# Designing a minibinder for a Crp-type helix-turn-helix protein

A lone tryptophan sits near the start of the target chain, where a short strand gives way to a helix. The target is an HTH crp-type domain-containing protein from Alphaproteobacteria, and the sequence may represent just one domain of it.

Target: MSPGEVLRVRWSTFTGLAAEDPEIARYVDDAVAKQTARQAIHMAAVGRFDCRQRVATFLLELALRIGIKAPCGGVEFEMPLRRTDMADYLGLNADTLSRTMSRLRATGLLSHPERHRALVRDFEALTALTPAAQSLMALYGNASSGNASPGRA

Starting binder, a 63-residue minibinder: SLRELIEKYYELVQRYLDLIDSGSMSDEVFAEIVRELASAFREIMEAAAEDEDAIFELPLAAQ

Folding the sequences together gives this model.
């Protein structure tokens, strides 16, 4: 008996299964929603944001995804990307990324940025630097604070 | 057509970008845009699958 048989399935078959199995439908809906939201946020960053806003958006996403509370009250996380890969992802050259990171450190917002770790000392200040903050928090956030959605009149 | 579906998707992205620029983004507006983007993306996937015979391979457990 061969160790792996492959069933070739059309996309319409998957959607048909989703129509009859709400668990599959939920997985597909959730995956598509998260993927499209993440793509829209990234397109906003590289298409509309300046260098500081792009870097702030990236740091906030990492903080929300893999950040842990530090004893000092900030949010700490590992920086998994090489600086060149981060620059490419954000559509920045390496010098611009480096200067932008240095400015964030000089304001006290970003502390102890090492080759491997970052500490965001003032999370609220970080959210203020990116127009995508509310989108990112809605996408990744499950903070205990009540999430009010006051109308913007 | 697939081209029309892709254009609709990018119009929704443009709407998101405009809301970001104007500062008019609320949680409810964001959720609505995400639902519209997800729906448009799904239509693109369905149209592409019909045009290009998109087939997904699944391993079978024969045991």
């Amino acid at each position: 008996m061969s160790p792996g048989e492959v069933l070739r399935v059309r996309w319409s078959t998957f959607t048909g299964l989703a129509a009859e199995d709400p668990e599959i439908a939920r997985y597909v809906d959730d995956a598509v929603a998260k993927q499209t939201a993440r793509q829209a946020i990234h397109m906003a960053a590289v298409g509309r944001f300046d260098c500081r806003q792009r870097v702030a958006t990236f740091l906030l996403e990492l903080a929300l995804r893999i950040g842990i509370k530090a004893p000092c009250g900030g949010v700490e996380f590992e920086m998994p990307l090489r600086r060149t890969d981060m620059a490419d992802y954000l559509g920045l050259n390496a010098d611009t990324l480096s200067r932008t990171m240095s400015r964030l450190r000089a304001t006290g917002l970003l502390s102890h940025p090492e080759r491997h770790r970052a500490l965001v000392r003032d999370f609220e200040a970080l959210t203020a630097l990116t127009p995508a903050a509310q989108s990112l928090m809605a996408l990744y956030g499950n903070a205990s604070s009540g999430n009010a959605s006051p109308g913007r009149a | 057509s697939l081209r029309e579906l892709i254009e609709k998707y990018y119009e929704l992205v443009q709407r998101y970008l405009d809301l970001i620029d104007s500062g008019s983004m609320s949680d409810e507006v964001f959720a609505e845009i995400v639902r519209e983007l997800a729906s448009a993306f799904r239509e693109i996937m369905e149209a592409a699958a019909e045009d290009e015979d998109a087939i997904f391979e699944l391993p079978l457990a024969a045991q």

Every structure and effect on binding described here was computed by a prediction model, and none was measured. The starting binder could not be placed reliably on the target. Each step edited the best design so far and was judged against it.

## The binder's helices and strand

Step 1 made E57D on the binder, and predicted binding went down. Aspartate kept the negative charge at this strand position but shortened its reach. Neither version had a dependable pose, so contacts could not explain the difference.

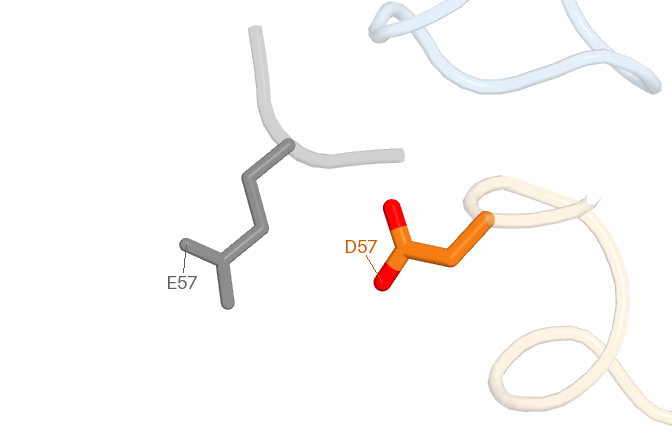
E57D, with no target residue near enough to draw; close-ups show the old side chain in gray, the new in orange and target residues in blue. Dashes in these pictures mark polar contacts in a single prediction; the description keeps to bonds found in a majority of the models.

In step 2, the Y16F variant was expected to bind more weakly than the starting design. The edit removed a hydroxyl, and its capacity for hydrogen bonding, from the binder's first helix. The complex remained too uncertain to identify a lost partner.

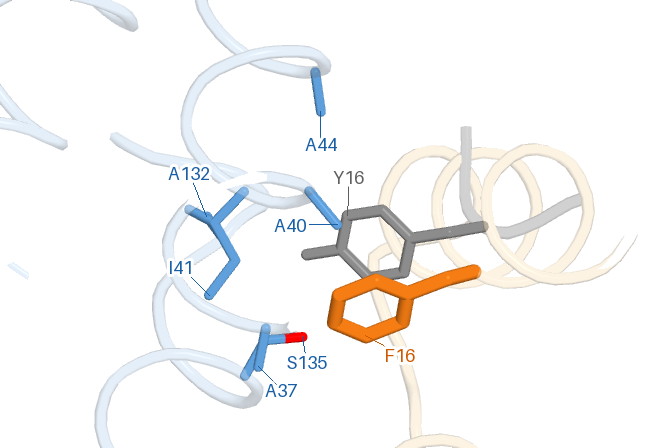
Y16F beside the target's A40, I41, A44 and S135.

For the D27N variant of step 3, the modelled interface bound worse. An acid in the binder's second helix became a neutral amide of similar size, and again no reliable arrangement emerged.

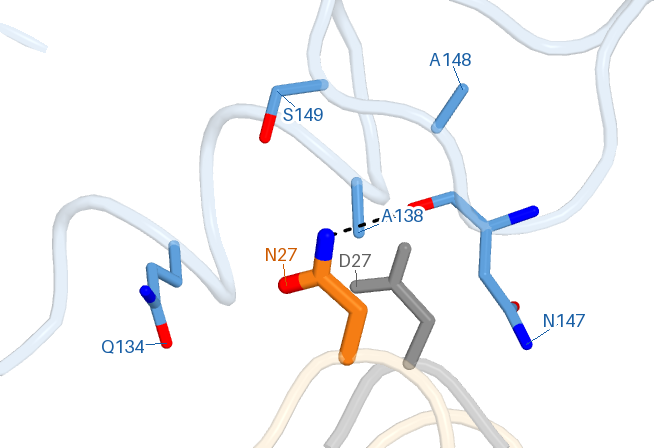
D27N near the target's Q134 and A138.

The F41Q variant of step 4 was also predicted to be a weaker binder than the start. It exchanged an aromatic ring in the second helix for a flexible polar group. Losing hydrophobic surface was a possible cause, but the docking was still unresolved.

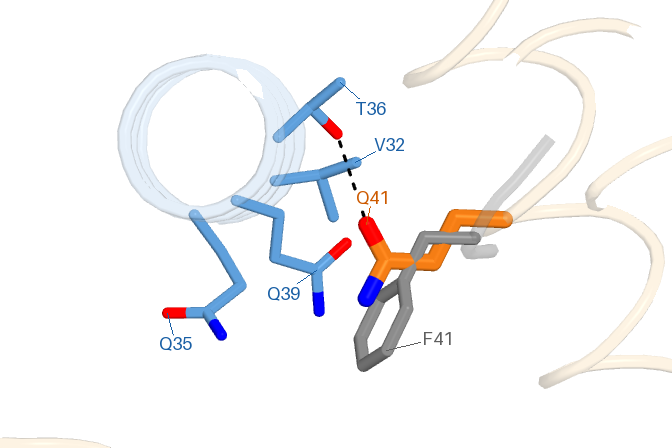
F41Q with the target's V32, Q35, T36 and Q39.

In step 5, E46D boosted predicted binding. The binder now took up a well-defined position, with D46 of its second helix hydrogen-bonded to the target's W11. A carboxylate suits the NH of a tryptophan ring, and the shorter side chain may have held it at a better distance with less freedom to move. This became the best design so far.

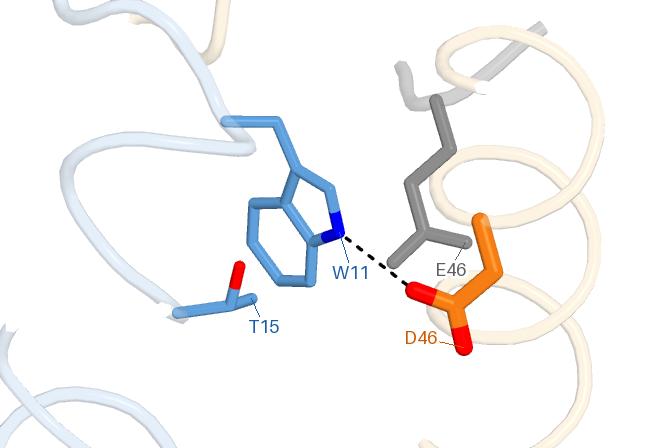
E46D alongside the target's W11 and T15.

In step 6, the L17I variant showed far better predicted recognition of the target. In the binder's first helix, leucine had rested against the target's A44 and R48, with a backbone hydrogen bond to R48. Isoleucine gave up that bond, kept both side-chain contacts and reached the target's M43 too.

Nearby, the binder's Y9 settled against the target's T36 and Q39, and its Y10 hydrogen-bonded to Q39, although its distant L60 left the target's L7. Isoleucine branches closer to the backbone, and that shape may have seated the whole helix better. L17I was carried forward with E46D.

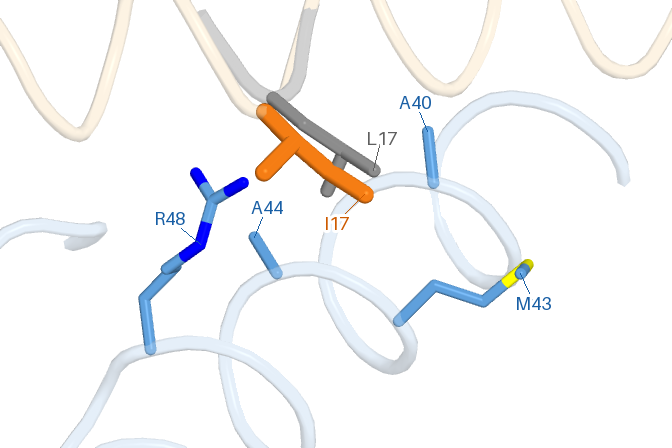
L17I among the target's A40, M43, A44 and R48.

## The binder's tail and its surroundings

Step 7 made R42M+P59D+A62L, and predicted binding went up. The binder's R42 had lain against the target's W11 and formed a salt bridge with its D29. Methionine surrendered the bridge but touched both W11 and V32, a hydrophobic surface suited to its uncharged chain.

The binder's P59 and A62 had only grazed the target. D59 now formed a salt bridge with the target's R38 and a backbone hydrogen bond with Q35. L62 nestled among the target's K34, Q35, R38 and Y140, with a backbone hydrogen bond to K34. The binder's L60 regained the target's L7, while the Q39 contacts from step 6 loosened. All three edits were kept, though their separate contributions were unknown.

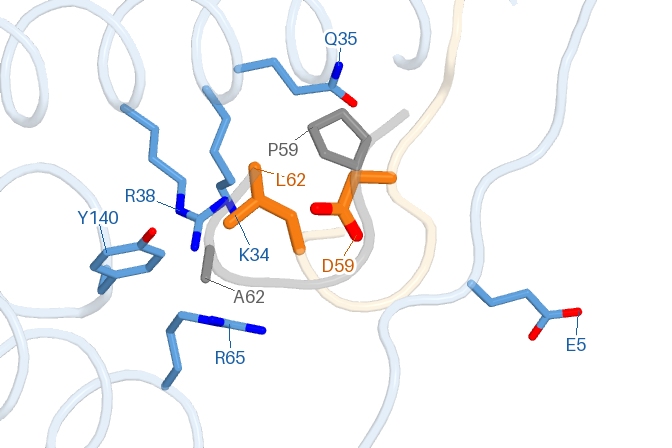
A62L and P59D with the target's K34, Q35, R38 and Y140.

In step 8, the F30Y+E57D+L58I variant was expected to bind much more weakly than the best design so far. Tyrosine at binder position 30 kept the target's A138 but lost S135, and the binder's Y16 drew away from the target's A44 and S135. In the binder's strand, D57 retained the salt bridge to the target's R8 but lost a backbone hydrogen bond to Q35. I58 added contacts with the target's V9 and F14, which evidently did not rescue the combination.

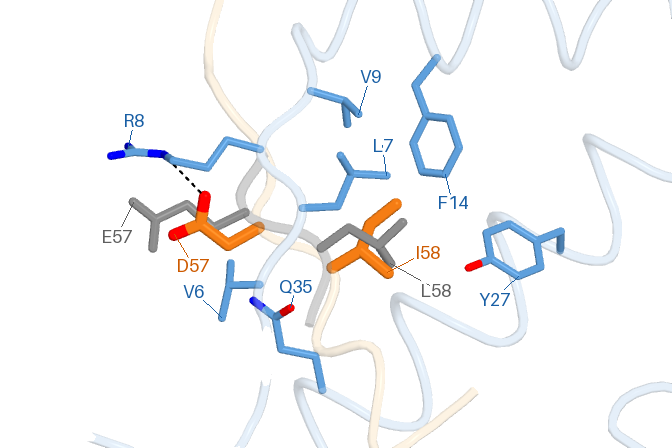
L58I and E57D beside the target's V6, L7, R8, V9, F14 and Y27.

For the F56M variant of step 9, the modelled interface bound worse. The binder's F56 had fitted among the target's W11, F14 and V32, while its backbone paired with V9. Methionine lost all of this and merely brushed the target's R8, and neighboring strand contacts weakened too. A flat, rigid ring probably filled this aromatic corner better than a flexible chain could.

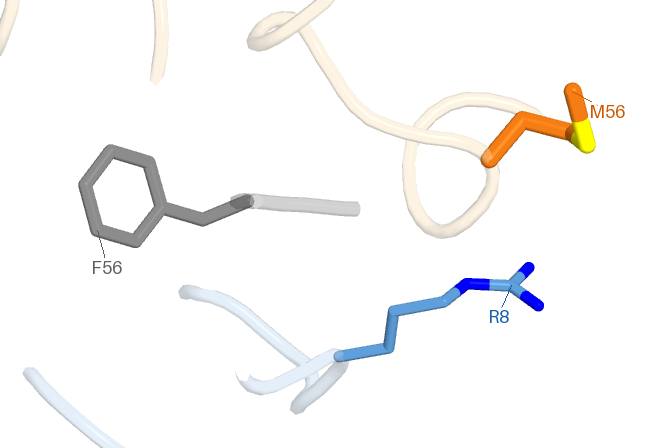
F56M near the target's R8.

Step 10 tried F30Y alone, and it was predicted to be a weaker binder than the best design so far. As in step 8, the ring left the target's S135, the binder's Y16 lost its packing with A44 and S135, and its L37 lost the target's T36. A few new contacts elsewhere did not compensate. The added hydroxyl apparently unsettled the fit between helices, which may explain part of the larger loss in step 8.

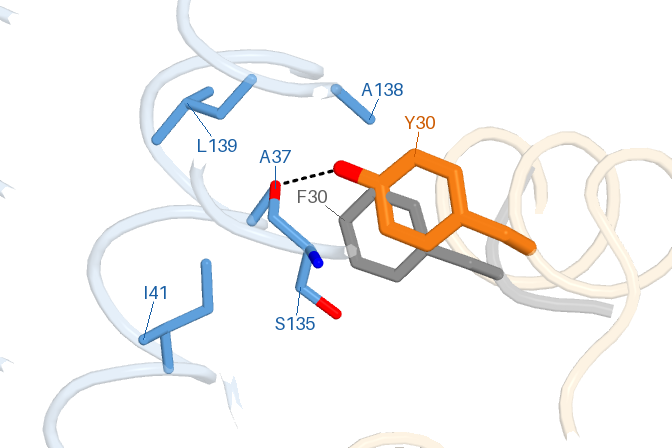
F30Y with the target's I41, S135, A138 and L139.

In step 11, D53Y+F56Y+L60K sharply reduced predicted binding, and the binder could no longer be placed reliably. Its D53 had formed a salt bridge with the target's R10 and a hydrogen bond with S12, and tyrosine removed the charge. The other edits put a hydroxyl into the hydrophobic corner at binder position 56 and a charge where L60 had met the target's E5 and L7. Any of these could have contributed.

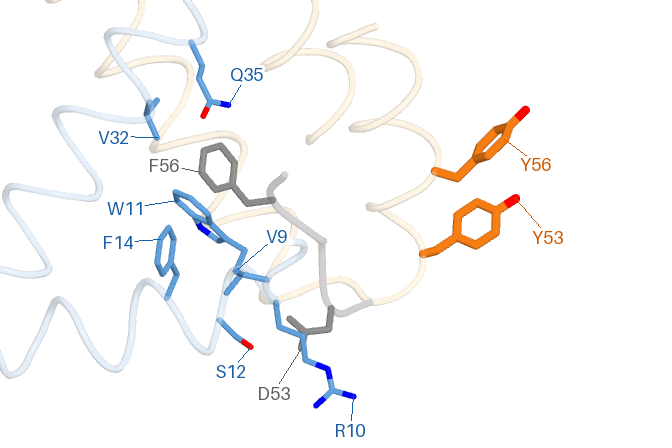
F56Y and D53Y near the target's R10, W11, S12, F14 and V32.

## Around the target's tryptophan and strand

In step 12, predicted recognition of the target was far poorer for M25R+D46H+Q63E, which had no dependable pose. The binder's M25 had only skimmed the target's Q134. Histidine replaced the acid that hydrogen-bonded to the target's W11, and glutamate added charge where the binder's Q63 had touched the target's Y27 and A31 and hydrogen-bonded to Q35. Step 5 made position 46 a plausible cause, though not an isolated one.

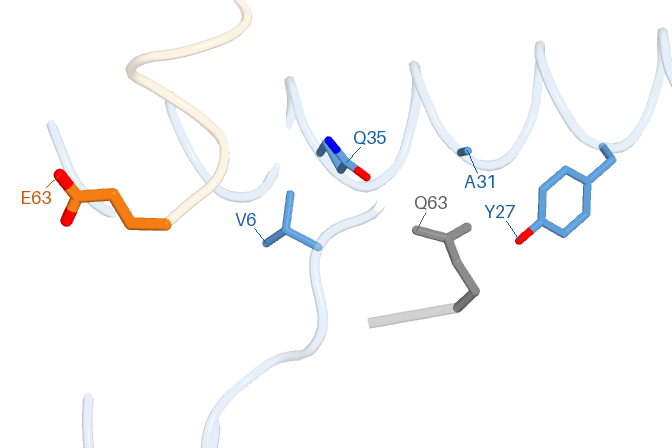
Q63E with the target's V6, Y27, A31 and Q35.

Step 13 made M42H+E57D+L58Y, and predicted binding fell steeply. The binder's H42 still touched the target's W11 and V32, and D57 still paired with R8. Y58 kept its backbone bond to the target's L7 but lost leucine's side-chain contacts with L7 and Y27. The backbone bonds from binder positions 57 and 59 to the target's Q35 also disappeared. The strand apparently remained paired while fitting less closely.

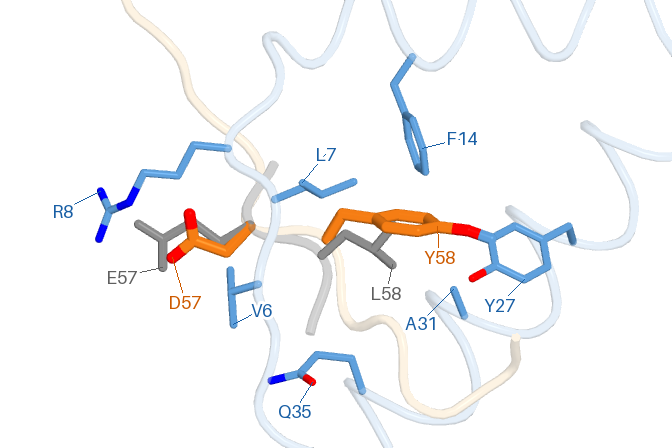
L58Y and E57D beside the target's V6, L7, R8, Y27 and Q35.

In step 14, the M42A variant was expected to bind more weakly than the best design so far. Alanine lost the target's V32 and scarcely reached W11. The binder's F56 gained contacts with the target's A31 and Q35, but its D53 lost the hydrogen bond to S12. This single edit suggested that position 42 needed enough length to cover the hydrophobic patch.

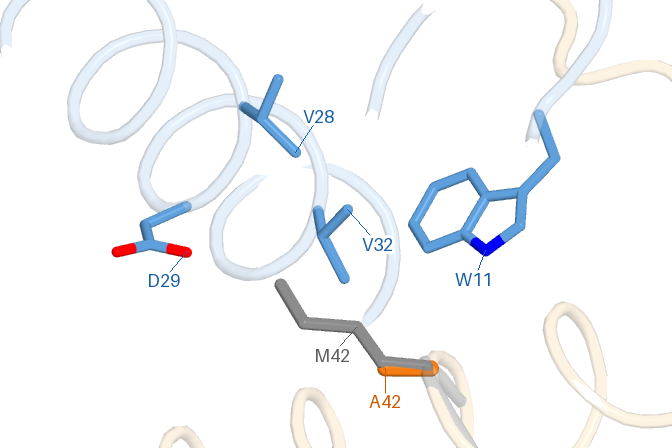
M42A near the target's W11, V28, D29 and V32.

For the D46N+I55D+E57D variant of step 15, the modelled interface bound far worse, and its arrangement became uncertain. Asparagine neutralized the binder's hydrogen-bond partner for the target's W11. The binder's I55 had lain along the target's R8, V9 and R10, and aspartate removed that nonpolar surface, while E57D shortened the acid facing R8. Even beside two arginines, an extra acid did not save the combination.

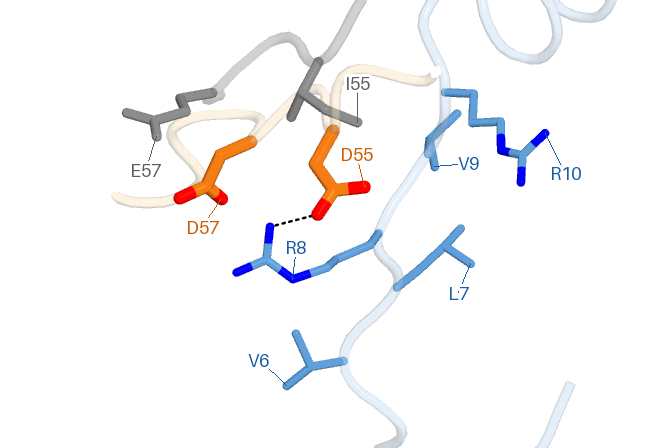
I55D and E57D along the target's V6, L7, R8, V9 and R10.

## The helical face and the loops

The Y10F+F41W+F56M variant of step 16 was predicted to be a much weaker binder than the best design so far. The binder's F10 still met the target's M43, and W41 still met V32 and T36. This time M56 kept the backbone pairing with the target's V9 and contact with W11, but it again missed F14 and V32. Backbone bonds from the binder's tail to the target's K34 and Q35 were lost. Together with step 9, this suggested that methionine underfilled the corner.

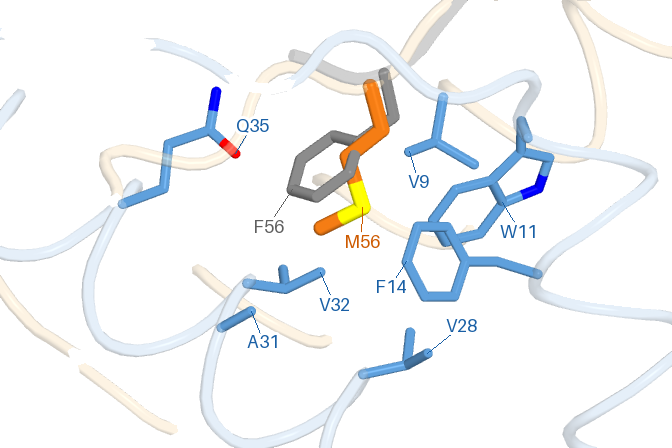
F56M among the target's V9, W11, F14 and V32.

In step 17, Y16F+L37K+D59E greatly reduced predicted binding and left the docking unresolved. The binder's Y16 had lain against the target's A40, I41 and A44 and hydrogen-bonded to S135, a bond phenylalanine could not make. Lysine brought charge to the spot where the binder's L37 met the target's T36, and glutamate lengthened the acid that had paired with R38. Their effects could not be separated.

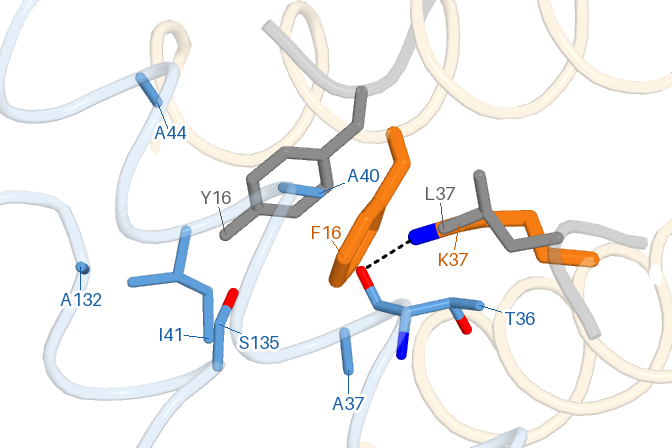
Y16F and L37K with the target's T36, A40, I41, A44 and S135.

In step 18, the M25N+A54D+Q63W variant showed far poorer predicted recognition of the target. The binder's N25 came closer to the target's Q134, and D54 preserved the backbone bond to W11. W63 abandoned the target's Y27, A31 and Q35 for its G4, R38, L62 and R65. Meanwhile the binder's Y16 lost the target's A44 and the hydrogen bond to S135. The new contacts at the tail may have come at the expense of the helices.

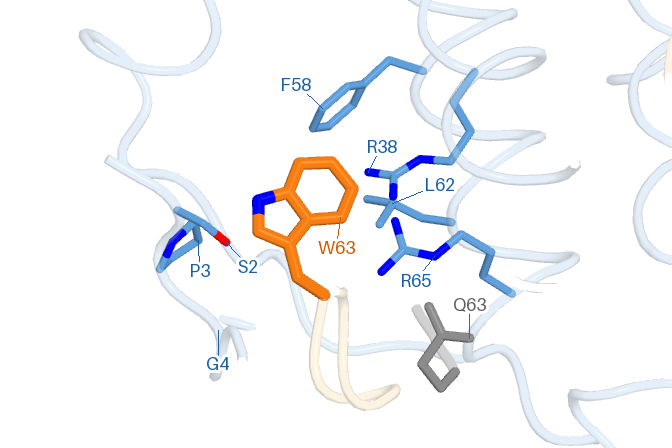
Q63W near the target's G4, R38, L62 and R65.

Step 19 made A38G+D53M+L58Y, and predicted binding dropped heavily, with no reliable placement. Glycine removed the binder methyl group that had touched the target's V32 and A33, and it also tends to destabilize helices. Methionine could not replace D53's salt bridge to the target's R10, and tyrosine enlarged the side chain beside the target's L7 and Y27. None was tested alone.

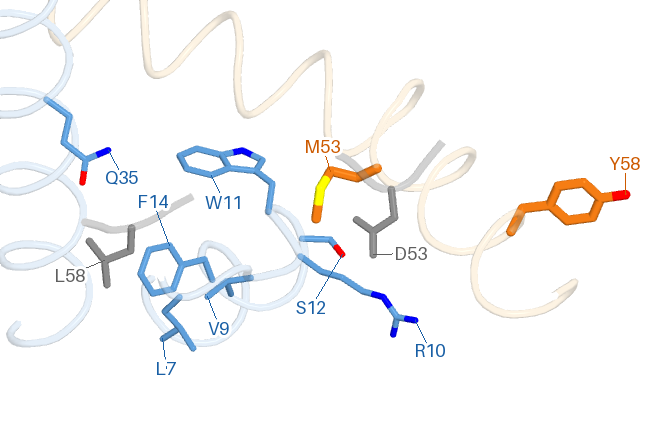
L58Y and D53M near the target's L7, R10, S12 and F14.

## What this target wants from a binder

The best design overall came from step 7 and carried L17I+R42M+E46D+P59D+A62L. Its interface was modelled with confidence, and its predicted binding was far better than that of the start.

Final binder: SLRELIEKYYELVQRYIDLIDSGSMSDEVFAEIVRELASAFMEIMDAAAEDEDAIFELDLALQ

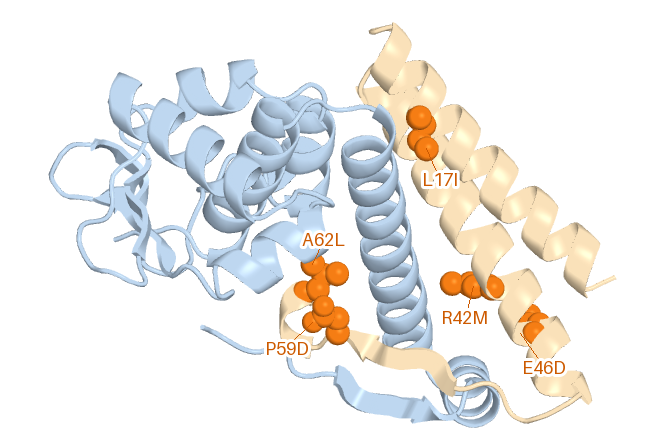
The final complex, with the target in pale blue, the binder in pale orange and side chains changed from the start as orange spheres.

The predictions favored a binder that surrounded the target's W11. Aspartate at binder position 46 supplied a hydrogen bond, a long nonpolar side chain at 42 covered W11 and V32, and phenylalanine at 56 filled the corner they formed with F14. Single edits supported each choice.

Against the target's helices, the predictions favored closely fitting hydrophobic groups: isoleucine at binder position 17 by the target's A44 and R48, and phenylalanine at 30 by S135 and A138. The binder's F41 lay against the target's V32 and T36, while its Y16 combined packing with a hydrogen bond to S135.

The favored design also paired its backbone with the target's strand. Binder acids at 53, 57 and 59 met the target's R10, R8 and R38, respectively, and nonpolar residues at binder positions 55, 58, 60 and 62 lay along the strand and neighboring helices. The evidence for these came mostly from combined edits and was less certain.

The predictions argued against alanine at binder position 42, methionine at 56 and tyrosine at 30. Combinations that removed the acids at 46 or 53, shortened E57 or put tyrosine at 58 also fared badly. Added contacts were no guarantee of better predicted binding, especially when the fit loosened elsewhere.